Student: Here is the target, a bacterial DUF2147 domain-containing protein: MHFLIPAFLALALGVTTLTGGAAAASIEGSWAGGGTVRLKDGGVEKVRCRVKYEPGTGKTFVLYANCAHSNGTFQQSGRVVQRSSSQYTGRLYSEQYSVSGDVSIKVSGSRQTVTAVSPKGSATLTLRKQ

And the starting binder, an antibody Fv: VH: EVQLVQSGAEVKKPGESLKISCKGSGYKFAANYMGWVRQMPGKGLEWMGIIHIYFSSTRYSPSFQGQVTISADKSITTAYLQWSSLKASDTAMYYCARGITLENTLQYDLWGQGTLVTVSS VL: DIVMTQTPLSSPVTLGQPASISCRSSQSLYRGGIVNFLSWLQQRPGQPPRLLIYEASNRASGVPDRFSGSGAGTDFTLKISRVEAEDVGVYYCMQTVQHPYTFGGGTKVEIK

The two are predicted to dock like this:
């Protein structure tokens, strides 16, 4: 019985917050922070994550997320594409829970806001460059 | 060129240890999964387990839990399947397969050529 | 475990004629309101498996359009519109919706 909390960090359509662009900021590297996961049935969980981005081909980046919530830890990986100097979109996948979702990232200097959306819920995280 | 190259055929006796390898090249090795699949002579495919290379996190089929060890070495882009004590019933072809998530699901899109393991007294 | 049942076990077919392979799962492969976690693999004689179809209906890169997949939930079909000599082999369905991942028992396609 685990598990309705499975890290459905794969998510719902989030709210876009437009932040005045920090030009040329790259998401490459390590970031840490936290936020909330809102499940479709109304449950809300706090989550903390460490996220690393590595360059892929072209404007793509591979991401690795190591996250924790009240009942344990979980891992997700995915790919995002740079859409502008400050915006990235892509997908996350959790093999453990067979859940995927859309992710939208907005970078401002050493901070990023991650919104992520799936049929099972949504998440919003704020991360800081490490 | 994107490929998986497995170590060569092995002939072993029961009770011996064995570690076979699967070297990936031409892609970001750590960003993907590696699965291991057994095919006994004249039989179908059996999923043995999976590793996420970056996290080194493994999951095994219950039929293989405790029977084999799946591991990887990112620095040489190689995944491994290992037995501490082989049995005659381990005689089979073993495939590695890269797991990717292109759309919404994990797919095994690239397969090694296979490693034949023969265990006989 | 999710049991994957393939029929027929063997499908002898005249060159140029269609072939149809069925896969039925013991549980729905549909997850998250999005997709079916069903793949089709081809194993030609003496070769490793090769991905043909992912997510029930999408052809993998380099797969000819005579291969098509359909179905949802628990019932899936692979069709070859006109069988060619190089299509001889064993075809497997595979689910990746939950551990342990499981395959169907295979369907041998051969020229009669």
């Amino acid at each position: 019985m685990h598990f309705l909390i499975p890290a459905f960090l794969a998510l719902a359509l989030g709210v876009t917050t437009l932040t005045g662009g920090a030009a040329a900021a790259s998401i490459e590297g390590s970031w840490a922070g936290g936020g909330t996961v809102r499940l479709k049935d109304g449950g809300v969980e706090k989550v903390r994550c460490r996220v690393k981005y590595e360059p892929g081909t072209g404007k793509t980046f591979v991401l690795y997320a190591n996250c924790a919530h009240s009942n344990g830890t979980f891992q997700q990986s995915g790919r995002v594409v740079q859409r502008s100097s400050s915006q990235y979109t892509g997908r996350l996948y959790s093999e453990q829970y067979s859940v995927s979702g859309d992710v939208s990232i907005k970078v401002s200097g050493s901070r990023q806001t991650v919104t992520a959306v799936s049929p099972k819920g949504s998440a919003t995280l704020t991360l800081r460059k490490q | 060129e994107v490929q998986l190259v497995q170590s060569g055929a092995e002939v072993k006796k029961p009770g011996e240890s064995l570690k076979i390898s699967c070297k990936g090249s031409g892609y970001k090795f750590a960003a993907n999964y590696m699965g291991w699949v057994r095919q006994m002579p004249g039989k179908g495919l059996e999923w043995m387990g999976i590793i996420h290379i970056y996290f080194s996190s493994t999951r095994y089929s219950p039929s293989f839990q405790g029977q084999v060890t799946i591991s990887a070495d990112k620095s040489i882009t190689t995944a491994y399947l290992q037995w501490s004590s082989l049995k005659a019933s381990d005689t089979a072809m073993y495939y590695c397969a890269r797991g990717i998530t292109l759309e919404n699901t994990l797919q095994y899109d690239l397969w090694g050529q296979g490693t034949l393991v023969t265990v006989s007294s | 475990d999710i049991v994957m049942t393939q029929t027929p076990l063997s499908s002898p077919v005249t060159l140029g004629q269609p072939a149809s392979i069925s896969c039925r799962s013991s549980q729905s492969l549909y997850r998250g309101g999005i997709v079916n976690f069903l793949s089709w693999l081809q194993q030609r004689p003496g070769q490793p498996p090769r991905l043909l179809i992912y997510e029930a209906s999408n052809r993998a890169s380099g797969v000819p359009d005579r291969f098509s997949g359909s179905g949802a939930g628990t019932d899936f079909t692979l069709k070859i519109s006109r069988v060619e000599a190089e299509d001889v082999g064993v075809y497997y369905c595979m689910q990746t919706v939950q551990h342990p991942y499981t395959f169907g028992g295979g369907t041998k396609v051969e020229i009669k």

Where do they meet?

Tutor: All structures and binding effects here are predictions, not measurements. Numbering is sequential along each chain; binder residues are marked heavy or light, and the rest are the target's.

The site is mostly strands. Heavy CDR1 and CDR2 gather around Tyr64, heavy CDR3 and light CDR1 cover Tyr93, and both chains meet at the loop residue Glu95.

Student: Does heavy Tyr54 to Phe make it bind better?

Tutor: No, it is predicted to bind worse. The ring still lies against Tyr64 and adds Lys52, but heavy Ile50 loses touch with Glu95. The contacts give the missing hydroxyl no clear role.

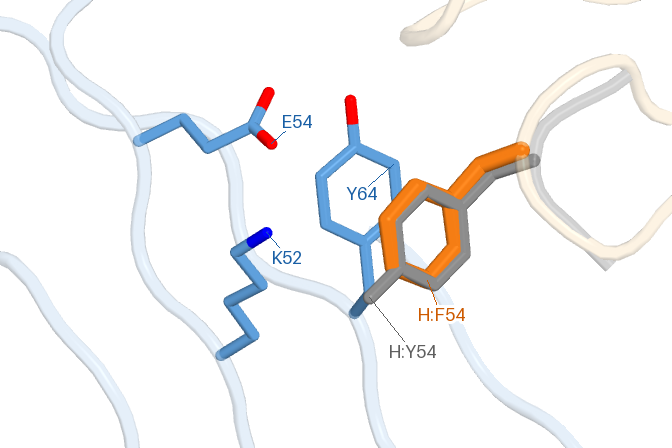
Heavy Tyr54 to Phe near Lys52 and Tyr64, with the old side chain gray, the new one orange and target residues blue. Dashes in these pictures mark polar contacts in a single prediction; the description keeps to bonds found in a majority of the models.

Student: With heavy Leu106 to Arg, does binding drop?

Tutor: Yes, predicted binding drops sharply. Leucine rests against Tyr93 and Glu95, while the arginine design has no reliable pose. A long, charged side chain probably fits poorly here, despite the nearby acid.

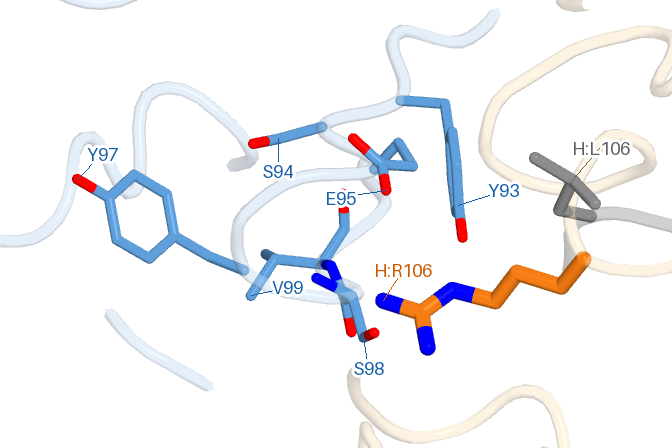
Heavy Leu106 to Arg, laid onto the earlier pose, near Tyr93 and Glu95.

Student: Does heavy Phe55 to Tyr match, exceed or fall short of the running best?

Tutor: It falls far short in the prediction. Phenylalanine nestles among Tyr64, Ala65, Gln75 and Gln76. With tyrosine the binder's placement is uncertain; perhaps the added hydroxyl lacks room or a partner.

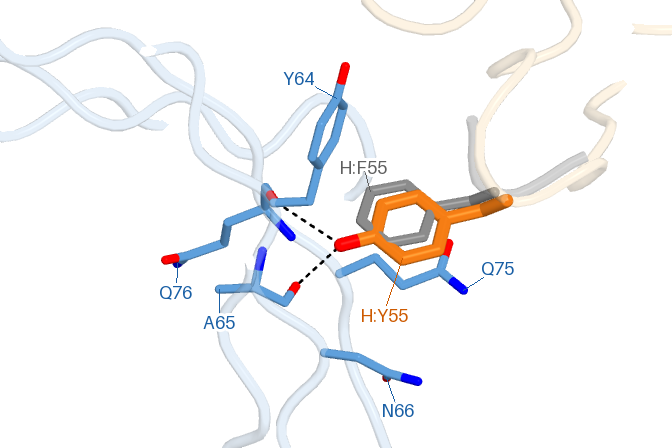
Heavy Phe55 to Tyr near Tyr64, Ala65, Gln75 and Gln76.

Student: What is the expected effect of heavy Lys28 to Trp with light Val97 to Gln?

Tutor: Much weaker expected binding. The lysine hydrogen-bonds to the Pro55 backbone, and the valine's backbone to Ser98. No dependable pose remains, and this design alone cannot separate the edits.

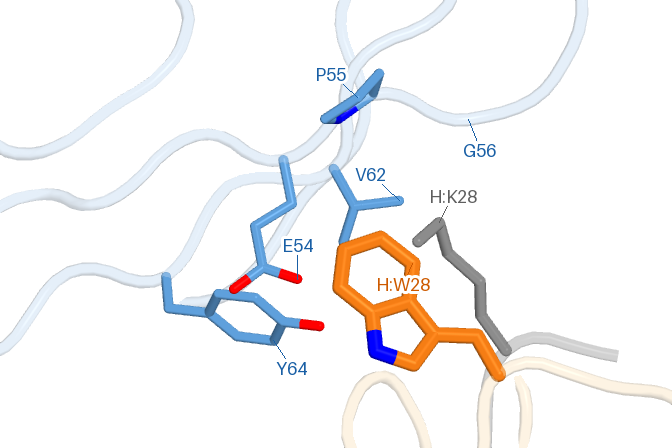
Heavy Lys28 to Trp near Glu54, Pro55 and Val62.

Student: Does heavy Lys28 to Trp alone improve affinity?

Tutor: No, predicted affinity falls steeply, again without a settled pose. This edit is damaging by itself, possibly because a bulky ring cannot replace the flexible amine reaching Pro55.

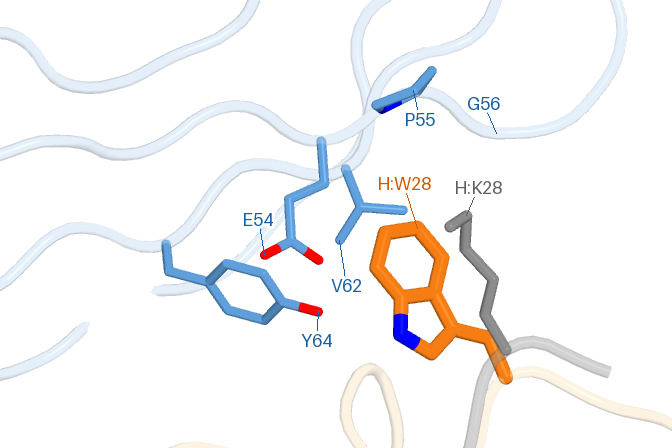
Heavy Lys28 to Trp near Pro55, Gly56 and Tyr64.

Student: Does heavy Lys28 to Phe bind better?

Tutor: No, modelled binding is worse, though less so than with tryptophan. The ring touches Gly56 but gives up the Pro55 hydrogen bond, suggesting that polar contact matters more here.

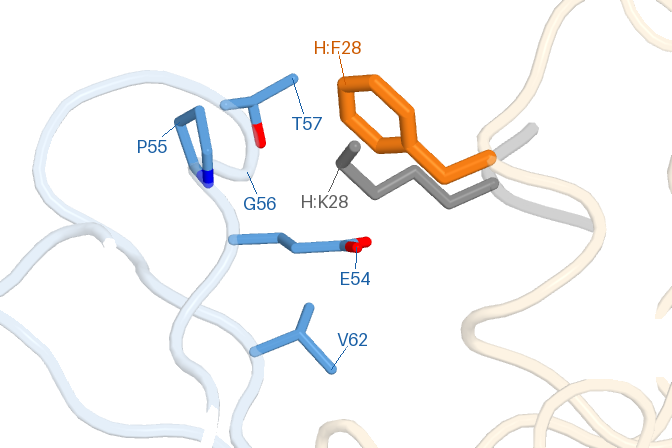
Heavy Lys28 to Phe near Pro55 and Gly56.

Student: Does binding drop with heavy Tyr33 to Ser?

Tutor: Yes, computed binding drops a long way. Tyrosine leans on Glu95, and serine is probably too short to do so, though its pose is unresolved.

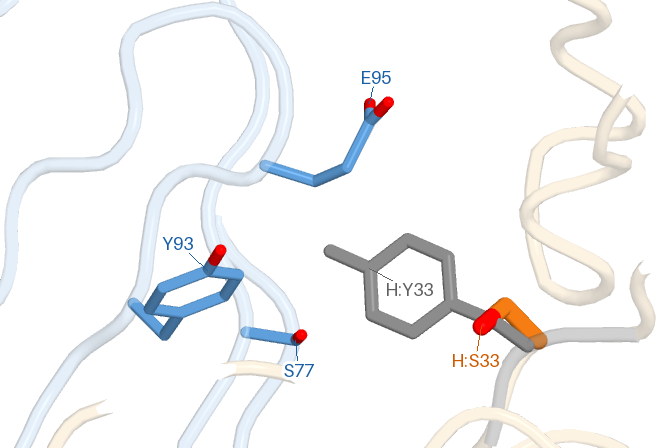
Heavy Tyr33 to Ser, laid onto the earlier pose, near Tyr93 and Glu95.

Student: How does heavy Asn104 to Arg compare with the running best?

Tutor: It far exceeds it in predicted binding and becomes the running best. Asparagine hydrogen-bonds to Arg91 and, through its backbone, to Ser100. Arginine lies along Arg91, hydrogen-bonds to Ser100 and reaches Asp102 for a salt bridge. That pairing and packing apparently outweigh having like charges close together.

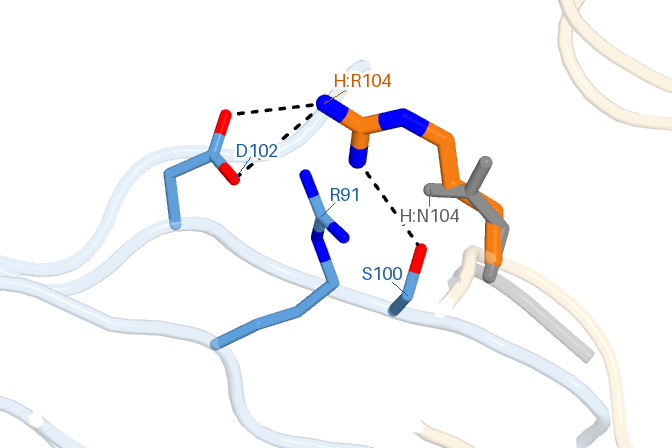
Heavy Asn104 to Arg near Arg91, Ser100 and Asp102.

Student: With that arginine kept, what should heavy Tyr54 to Leu do?

Tutor: It is expected to diminish binding greatly. The ring that meets Tyr64 is gone, and no trustworthy pose emerges. Hydrophobicity alone seems insufficient.

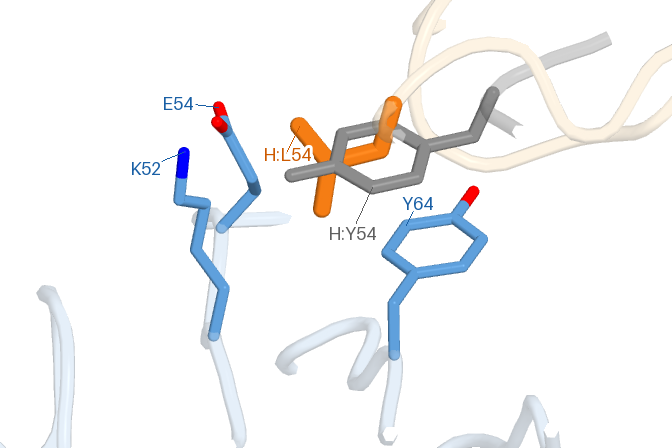
Heavy Tyr54 to Leu near Lys52 and Tyr64.

Student: Does heavy Tyr54 to Asn with light Val97 to Lys improve affinity?

Tutor: No, predicted affinity plunges, and the pose is uncertain. The design removes the ring against Tyr64 and adds charge near Ser98. Ring loss would fit the leucine result, but neither edit is isolated.

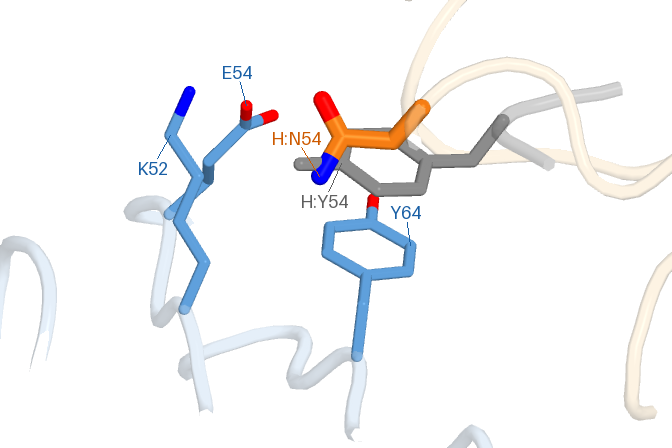
Heavy Tyr54 to Asn near Glu54 and Tyr64.

Student: Does heavy His52 to Trp make it bind better?

Tutor: No, it is predicted to bind far worse. Histidine fits against Tyr64 and Ser77 and hydrogen-bonds to the latter. Tryptophan yields no convincing pose and may simply be too large.

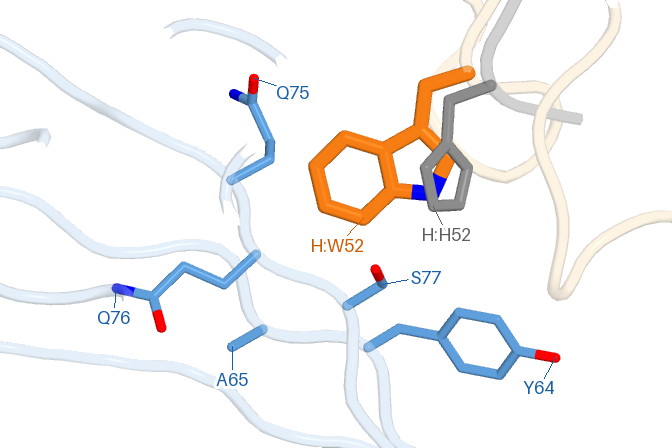
Heavy His52 to Trp near Tyr64 and Ser77.

Student: Does binding drop with heavy Ala30 to Thr?

Tutor: No, predicted binding climbs, and the edit is carried forward. Alanine only grazes Tyr64, whereas threonine, with its hydroxyl, hydrogen-bonds to it. Heavy Lys28 also gains packing and a salt bridge with Glu54, which may contribute.

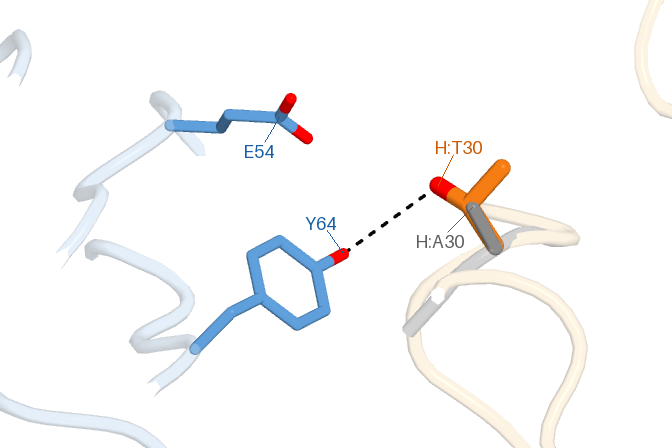
Heavy Ala30 to Thr near Glu54 and Tyr64.

Student: Does heavy Tyr33 to Lys match, exceed or fall short of the running best?

Tutor: It falls far short in modelled binding, with no reliable pose. Lysine could in principle pair with Glu95, but this and the serine result suggest that the ring's packing there matters more.

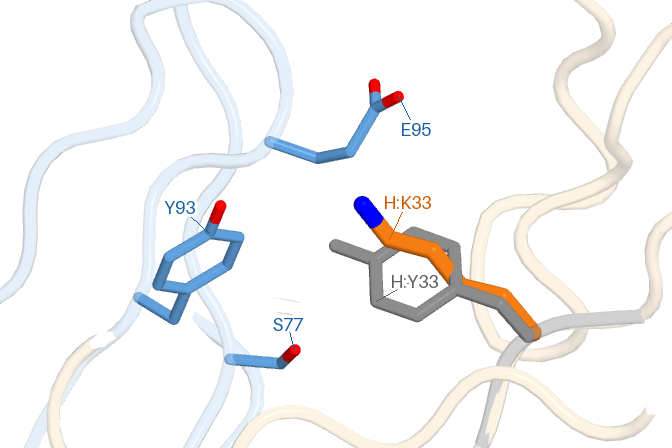
Heavy Tyr33 to Lys, laid onto the earlier pose, near Tyr93 and Glu95.

Student: What is expected from light Phe37 to Asn?

Tutor: Binding is expected to stay about the same, and the running best keeps phenylalanine. The ring touches Tyr93 and Ser98, while asparagine makes no lasting contact, and heavy Leu102 loses its packing against Arg79. Those contacts appear dispensable.

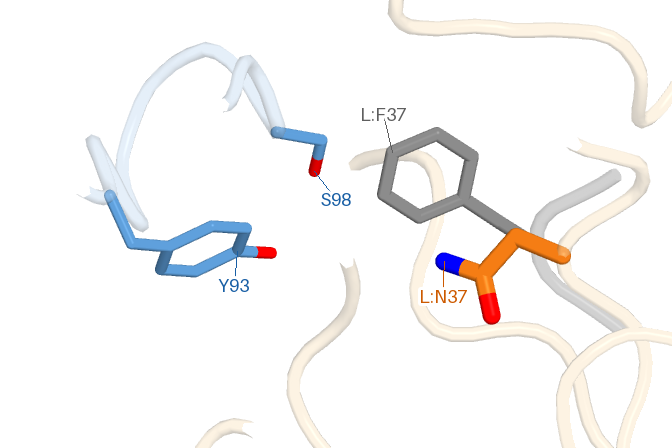
Light Phe37 to Asn near Tyr93 and Ser98.

Student: Does heavy Thr101 to Val with light Tyr30 to Leu improve affinity?

Tutor: Yes, predicted affinity improves, and both edits are kept. Valine sits against Tyr93 as threonine does, with a methyl replacing the hydroxyl, which may suit that ring. Neither residue at light position 30 steadily touches the target. Heavy Glu103 gains a backbone hydrogen bond to Arg91 and heavy Arg104 packs against Ser100, while heavy Leu102 leaves Arg79. Neither edit can be credited alone.

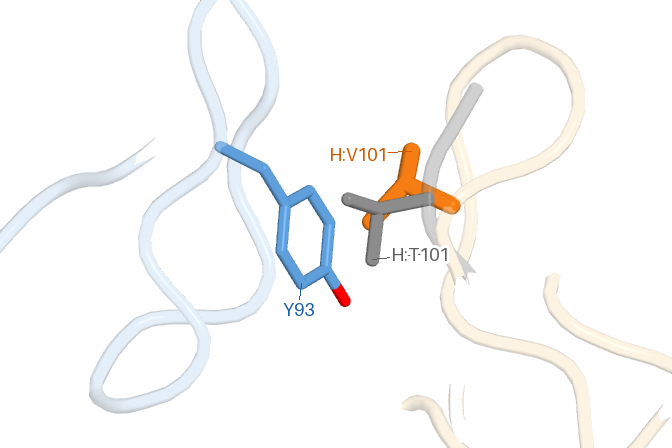
Heavy Thr101 to Val near Tyr93.

Student: Does heavy Ala31 to Asn with heavy Thr105 to Ile bind better?

Tutor: No, computed binding is worse. Asparagine keeps alanine's Val62 contact and hydrogen-bonds to Tyr64, but heavy Thr30 now bonds to Tyr64 through its backbone instead, and heavy Lys28 loses packing against Glu54 and Val62. Isoleucine, like threonine, only brushes Tyr93, and heavy Arg104 gains a backbone bond to Ser100. Disturbance around Tyr64 is plausible, though either edit could be responsible.

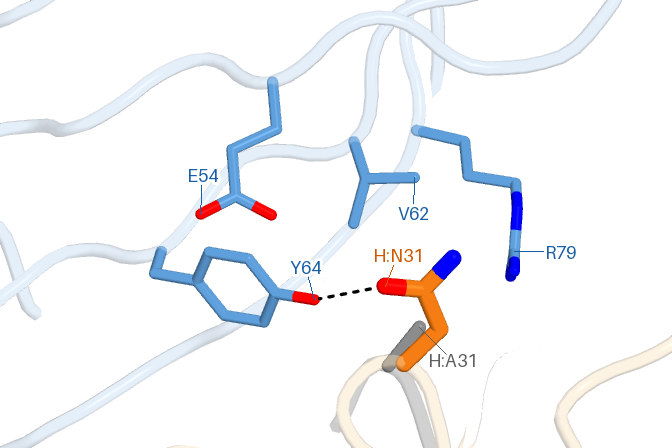
Heavy Ala31 to Asn, with the old binder laid onto the new pose, near Val62 and Tyr64.

Student: Does binding drop with heavy Phe55 to Gln?

Tutor: Yes, predicted binding drops heavily. The ring contacts Tyr64, Ala65, Asn66, Gln75 and Gln76; glutamine keeps only Gln75, and heavy His52 loses its Ser77 hydrogen bond. Together with the tyrosine result, this suggests a niche for a nonpolar ring.

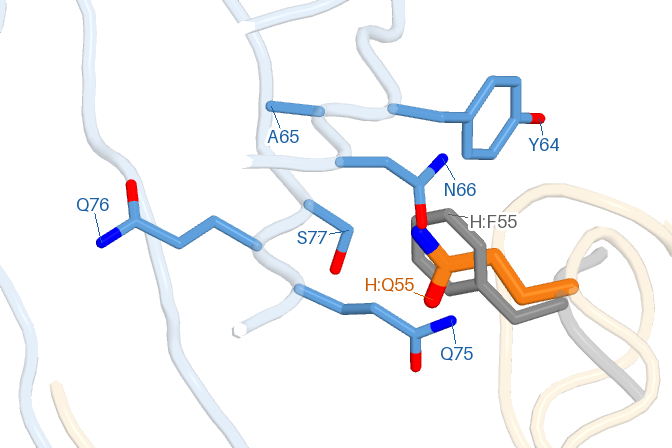
Heavy Phe55 to Gln near Tyr64, Gln75 and Ser77.

Student: Which design ranks best overall?

Tutor: The one combining heavy Ala30 to Thr, heavy Thr101 to Val, heavy Asn104 to Arg and light Tyr30 to Leu, predicted to bind far better than the start: VH: EVQLVQSGAEVKKPGESLKISCKGSGYKFTANYMGWVRQMPGKGLEWMGIIHIYFSSTRYSPSFQGQVTISADKSITTAYLQWSSLKASDTAMYYCARGIVLERTLQYDLWGQGTLVTVSS VL: DIVMTQTPLSSPVTLGQPASISCRSSQSLLRGGIVNFLSWLQQRPGQPPRLLIYEASNRASGVPDRFSGSGAGTDFTLKISRVEAEDVGVYYCMQTVQHPYTFGGGTKVEIK

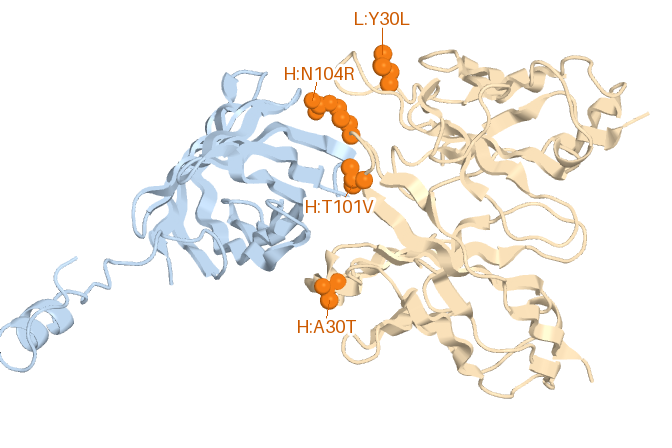
The final complex, with the target pale blue, the binder pale orange and side chains that differ from the start as orange spheres.

Student: So what does this target want from a binder?

Tutor: Around Tyr64, the predictions favor closely fitted rings at heavy His52, heavy Tyr54 and heavy Phe55, a small hydrogen-bonding side chain at heavy Thr30, and heavy Lys28 pairing with Glu54. Around Tyr93, they favor nonpolar heavy Leu106 and perhaps heavy Val101, with heavy Arg104 reaching Asp102 for the largest gain. Glu95 takes packing from heavy Tyr33, plus hydrogen bonds from light His99 and light Tyr101, whose importance is untested. The ring of light Phe37 seems optional.

The predictions argue against aromatics at heavy 28, extra bulk at heavy 52, polar groups at heavy 55, ring loss at heavy 33 or heavy 54, and positive charge at heavy 33 or heavy 106 merely because Glu95 is close.